Biochemist: The target is acylphosphatase from Gammaproteobacteria: MPKMCVHYIIGGYVQGVWYRSATQQEAKKLKLTGWVKNVENGNVEVLACGEQQQIIQFEKWLKQGPTLARVKSVTSKKLAWQELEDFIIMY

The starting minibinder is: MDVEKMSEEELKTLVVLFRKQLDEMRAMIEKGLGDEDDARESLDNVRDNINRTRKLVKDEDKGEQAKETLKELGEVRQEVEDLLAQ

Structural biologist: Every structure and binding outcome here is a computational estimate, and none has been measured.

Biochemist: In the binder's first helix, Met25 packs against the target's Trp18. Verdict on M25Q?

Structural biologist: Predicted to be strongly detrimental. The variant has no reliable docked position. A polar amide is probably a poor substitute for greasy methionine against an indole ring.

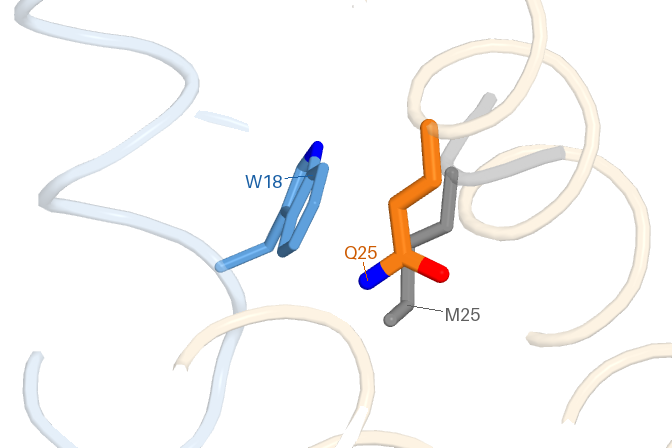
M25Q laid onto the earlier pose beside Trp18, with the old side chain gray, the new one orange and target residues blue. Throughout, dashed lines are the polar contacts of just the one model drawn; the text follows the consensus of the predictions, so the two can differ.

Biochemist: Glu60, in the binder's third helix, has no steady target contact. Does E60K make the binder stickier?

Structural biologist: Yes, stickier in the prediction, and it becomes the template, our running best. Lysine makes no steady contact either, and binder Ile29 loses its packing on target Trp18. The charge reversal may act indirectly, but the contacts don't explain the gain.

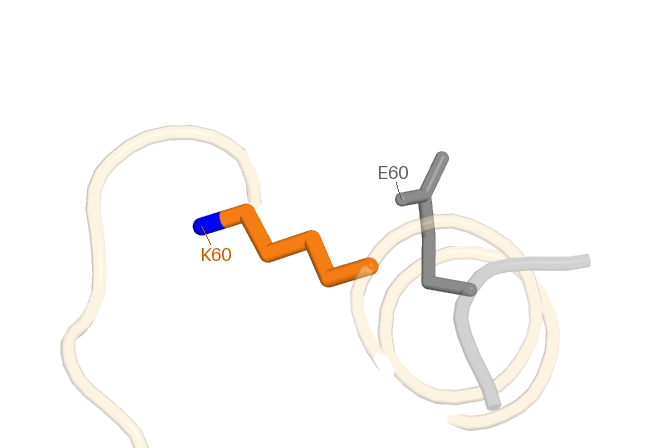
E60K, with no target residue close enough to draw.

Biochemist: The template's Gln21, in helix one, hydrogen-bonds to the target backbone at Val17, Thr67 and Leu68, and packs on Leu68. True or false: Q21M would cost some binding.

Structural biologist: True, predicted binding drops. Methionine packs against Val17 and Leu68, but lacks an amide to make those hydrogen bonds, and packing apparently cannot compensate.

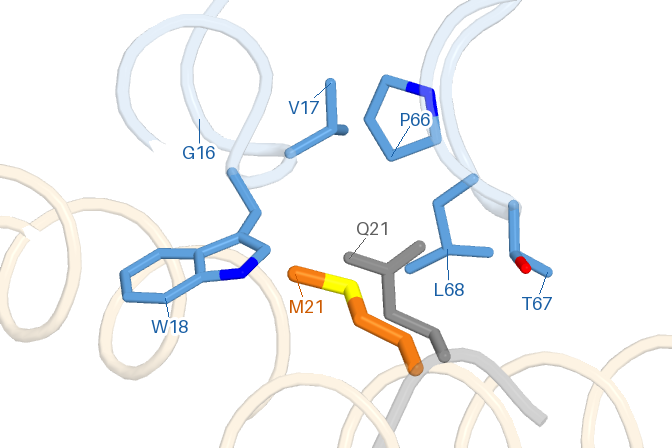
Q21M with target residues including Val17, Thr67 and Leu68.

Biochemist: Further along that helix, Met28 rests against the target's Trp18, Ser21 and Gln25. Verdict on M28D?

Structural biologist: Highly detrimental, as modelled. Aspartate hydrogen-bonds to Trp18 and Gln25 but packs only on Gln25. Trading a long nonpolar side chain for a short charged one likely sacrifices valuable cover over the tryptophan.

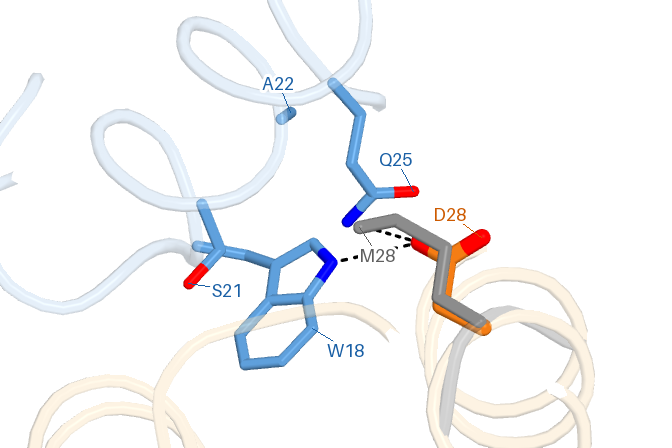
M28D with the target's Trp18, Ser21 and Gln25.

Biochemist: The binder's loop residue Asp35 packs on target Ile89 and Tyr91, hydrogen-bonds to Tyr91, and bonds to Ser21 through the backbone. Is D35E stickier?

Structural biologist: No, it is predicted to be much less sticky. The Ser21 bond and Ile89 packing survive, but contact with Tyr91 disappears, and binder Met28 leaves Ser21. The charge is unchanged, so the extra length probably misplaces the carboxylate.

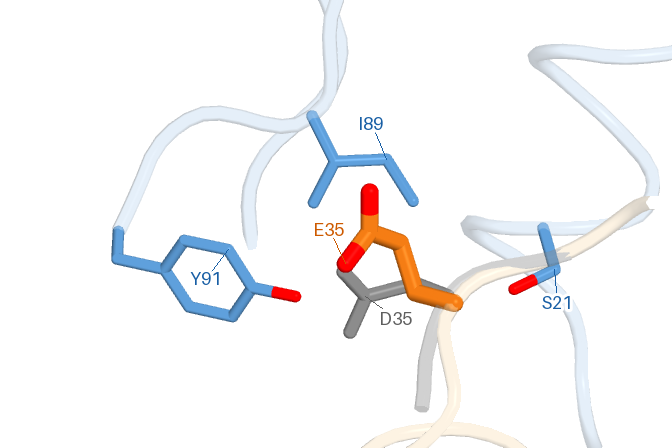
D35E with the target's Ser21, Ile89 and Tyr91.

Biochemist: In the binder's second helix, Glu41 packs on target Gly16 and forms a salt bridge with Arg20. True or false: E41Y would weaken binding.

Structural biologist: True, the computed loss is large, and the placement becomes uncertain. Tyrosine is bulky and neutral, so losing the salt bridge is a plausible cause.

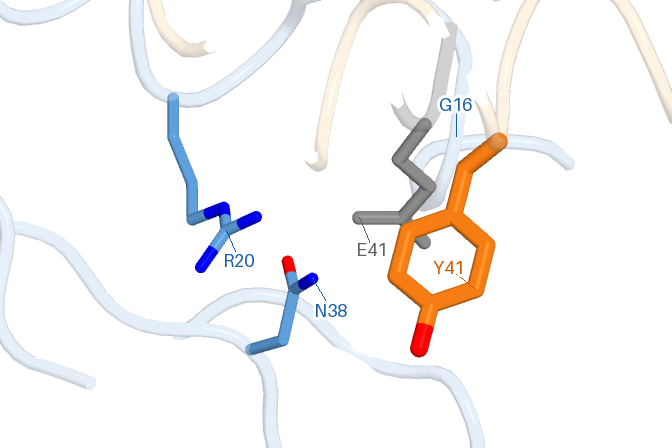
E41Y with the target's Gly16, Arg20 and Asn38.

Biochemist: One turn earlier, Asp38 also forms a salt bridge with target Arg20, packs on it and Trp18, and hydrogen-bonds to Ser21's backbone and side chain. Verdict on D38Y?

Structural biologist: Severely detrimental in the prediction, with no trustworthy binding arrangement. A large ring probably cannot fit where a small carboxylate satisfies several polar partners.

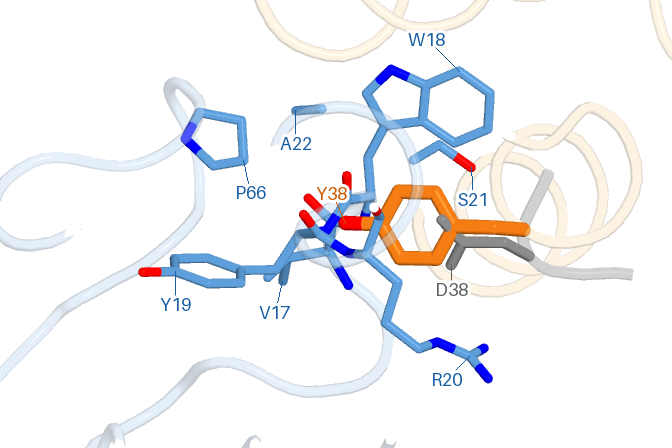
D38Y laid onto the earlier pose, near the target's Trp18, Arg20 and Ser21.

Biochemist: Does D38I, replacing that same partner of Arg20 and Ser21, make the binder stickier?

Structural biologist: No, far less sticky by prediction, again without a dependable pose. Isoleucine is smaller than tyrosine, which suggests the missing charge and hydrogen bonds matter beyond bulk.

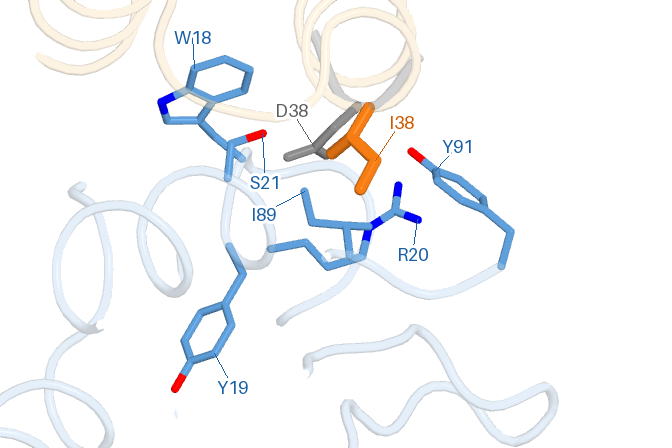
D38I laid onto the earlier pose, near the target's Trp18, Arg20 and Ser21.

Biochemist: Back to the binder's Gln21 and its bonds to the target backbone. True or false: Q21N would cost binding.

Structural biologist: True, predicted binding falls steeply, and the docking is unresolved. Asparagine keeps the amide but is one carbon shorter, probably too short to reach.

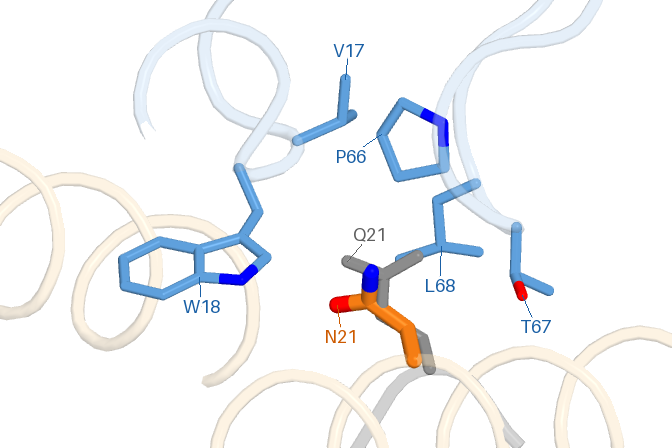
Q21N with target residues including Val17, Thr67 and Leu68.

Biochemist: Gly34, in the binder's loop, only grazes the target's Trp18 and Ser21. Verdict on G34M?

Structural biologist: Predicted to be very detrimental. Methionine packs on both, but contacts shift around it. Among the changes, binder Met28 loses Trp18, Asp35 stops packing on Tyr91, and Gln21 loses its bond to Val17. The added bulk seems to displace better interactions.

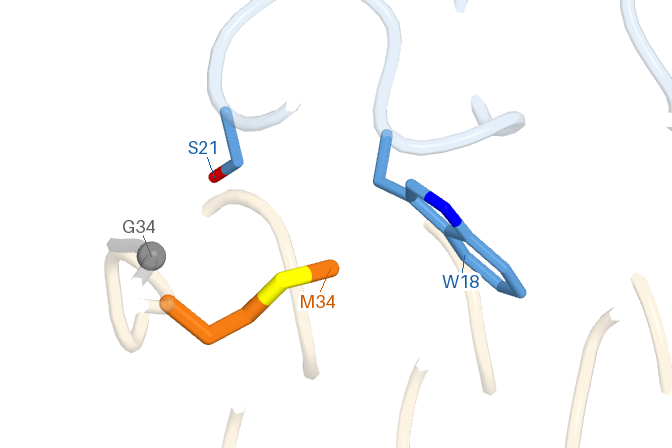
G34M with the target's Trp18 and Ser21.

Biochemist: Lys20, in the binder's first helix, leans on target Thr67. Is K20R stickier?

Structural biologist: No, about equally sticky as computed, so the template stays. Arginine also packs on Thr67, and either long, positive side chain seems to serve.

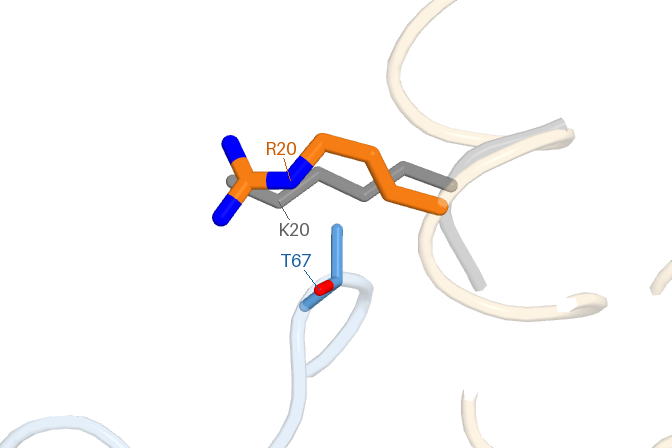
K20R with the target's Thr67.

Biochemist: True or false: D38V, at the binder aspartate that holds target Arg20 and Ser21, would cost binding.

Structural biologist: True, a heavy predicted loss, with no convincing complex. Valine is close to aspartate in size, which strengthens the inference that this site needs the carboxylate.

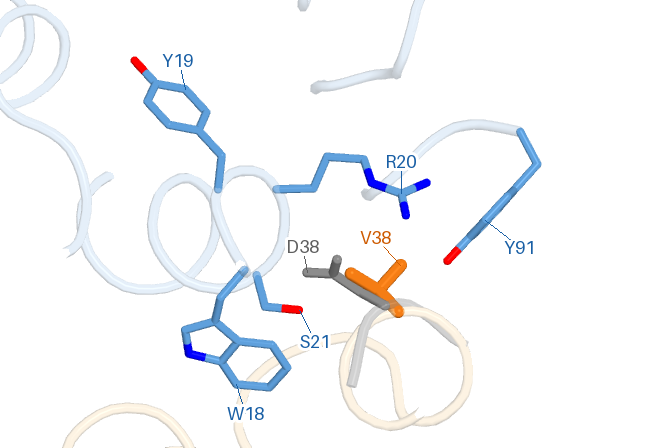
D38V laid onto the earlier pose, near the target's Trp18, Arg20 and Ser21.

Biochemist: Verdict on Q21D, at the glutamine bonded to the target's Val17, Thr67 and Leu68 backbone?

Structural biologist: Sharply detrimental in the model, which finds no secure placement. Aspartate is short like asparagine and cannot donate hydrogen bonds. Both fare worse than methionine, so length appears to matter alongside the amide.

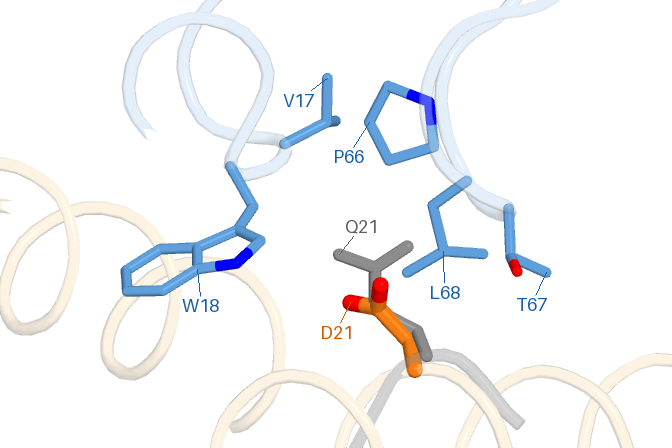
Q21D with target residues including Val17, Thr67 and Leu68.

Biochemist: Returning to Asp35, which touches the target's Ser21, Ile89 and Tyr91, does D35Q make the binder stickier?

Structural biologist: No, less sticky in the prediction, though the drop is smaller than with glutamate. Glutamine likewise keeps Ser21 and Ile89 but loses Tyr91. Both longer residues miss the tyrosine, pointing to aspartate's compact geometry.

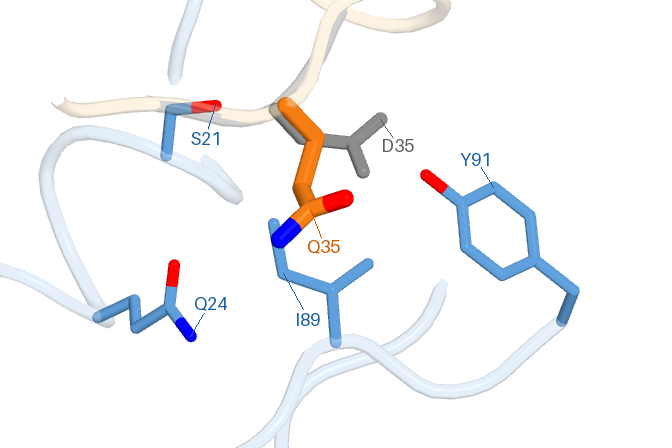
D35Q with the target's Ser21, Ile89 and Tyr91.

Biochemist: Gly63, in the binder's third helix, has no consistent target contact. True or false: G63R would cost binding.

Structural biologist: False, it gains predicted binding and joins E60K in the template. Arginine makes no steady contact itself. Elsewhere, binder Met1 packs on target Tyr13, Asn45 hydrogen-bonds to Tyr13, and Ile29 regains Trp18, while Glu41 stops packing on Gly16. Replacing flexible glycine may steady the helix, though that is conjecture.

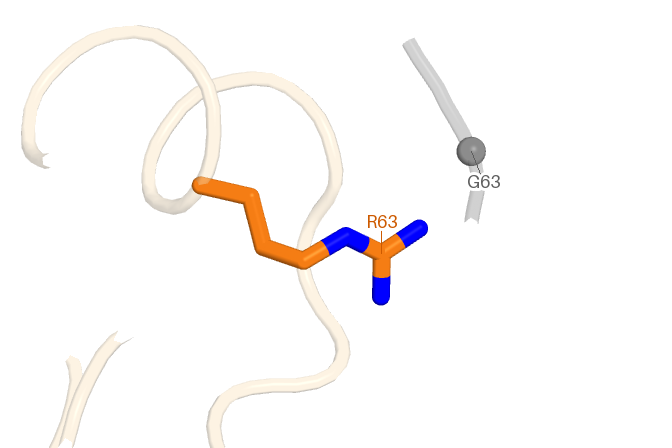
G63R, with the old binder laid onto the new pose and no target residue close enough to draw.

Biochemist: In helix one, the binder's Phe18 packs on target Leu68. Verdict on F18Y?

Structural biologist: Strongly detrimental, by prediction. Tyrosine still packs on Leu68, while binder Lys20 loses Thr67 and Leu33 meets target Gln25. The added hydroxyl may sit badly in a nonpolar spot and shift the helix.

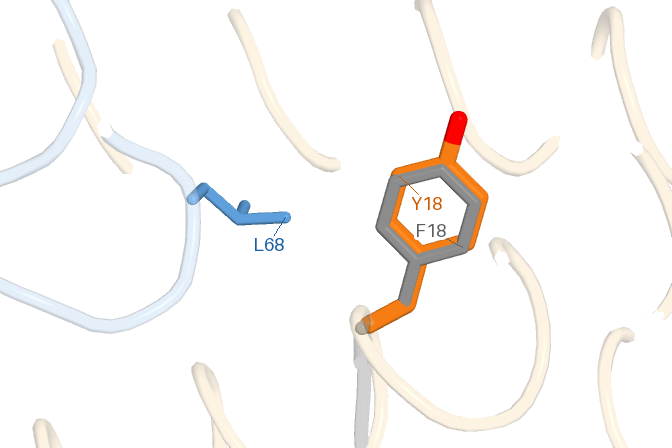
F18Y with the target's Leu68.

Biochemist: Which design comes out best overall?

Structural biologist: The one carrying E60K and G63R, with a confidently modelled interface and far better predicted binding than the start: MDVEKMSEEELKTLVVLFRKQLDEMRAMIEKGLGDEDDARESLDNVRDNINRTRKLVKDKDKREQAKETLKELGEVRQEVEDLLAQ

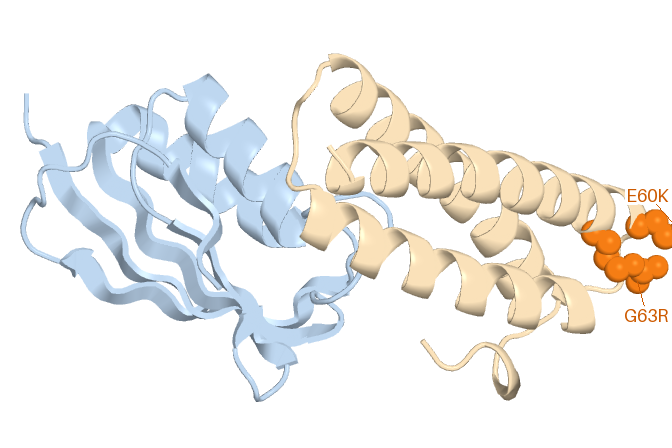
The final complex, with the target pale blue, the binder pale orange and the side chains changed by E60K and G63R as orange spheres.

Biochemist: So what does this target want from a binder?

Structural biologist: The predictions favor nonpolar cover for its Trp18, supplied by binder Met25 and Met28, and phenylalanine at binder position 18 against its Leu68. They favor acidic Asp38 and Glu41 facing its Arg20, Gln21's long amide reaching its backbone around Val17 and Leu68, and short Asp35 meeting its Tyr91.

Binder position 20 accepts lysine or arginine. Both gains come from positive residues in the third helix, at 60 and 63, that make no steady target contact. The predictions argue against bulk at Gly34, polar replacements for the two methionines, a hydroxyl on Phe18, removing the acids facing Arg20, shortening Gln21 or dropping its amide, and lengthening Asp35.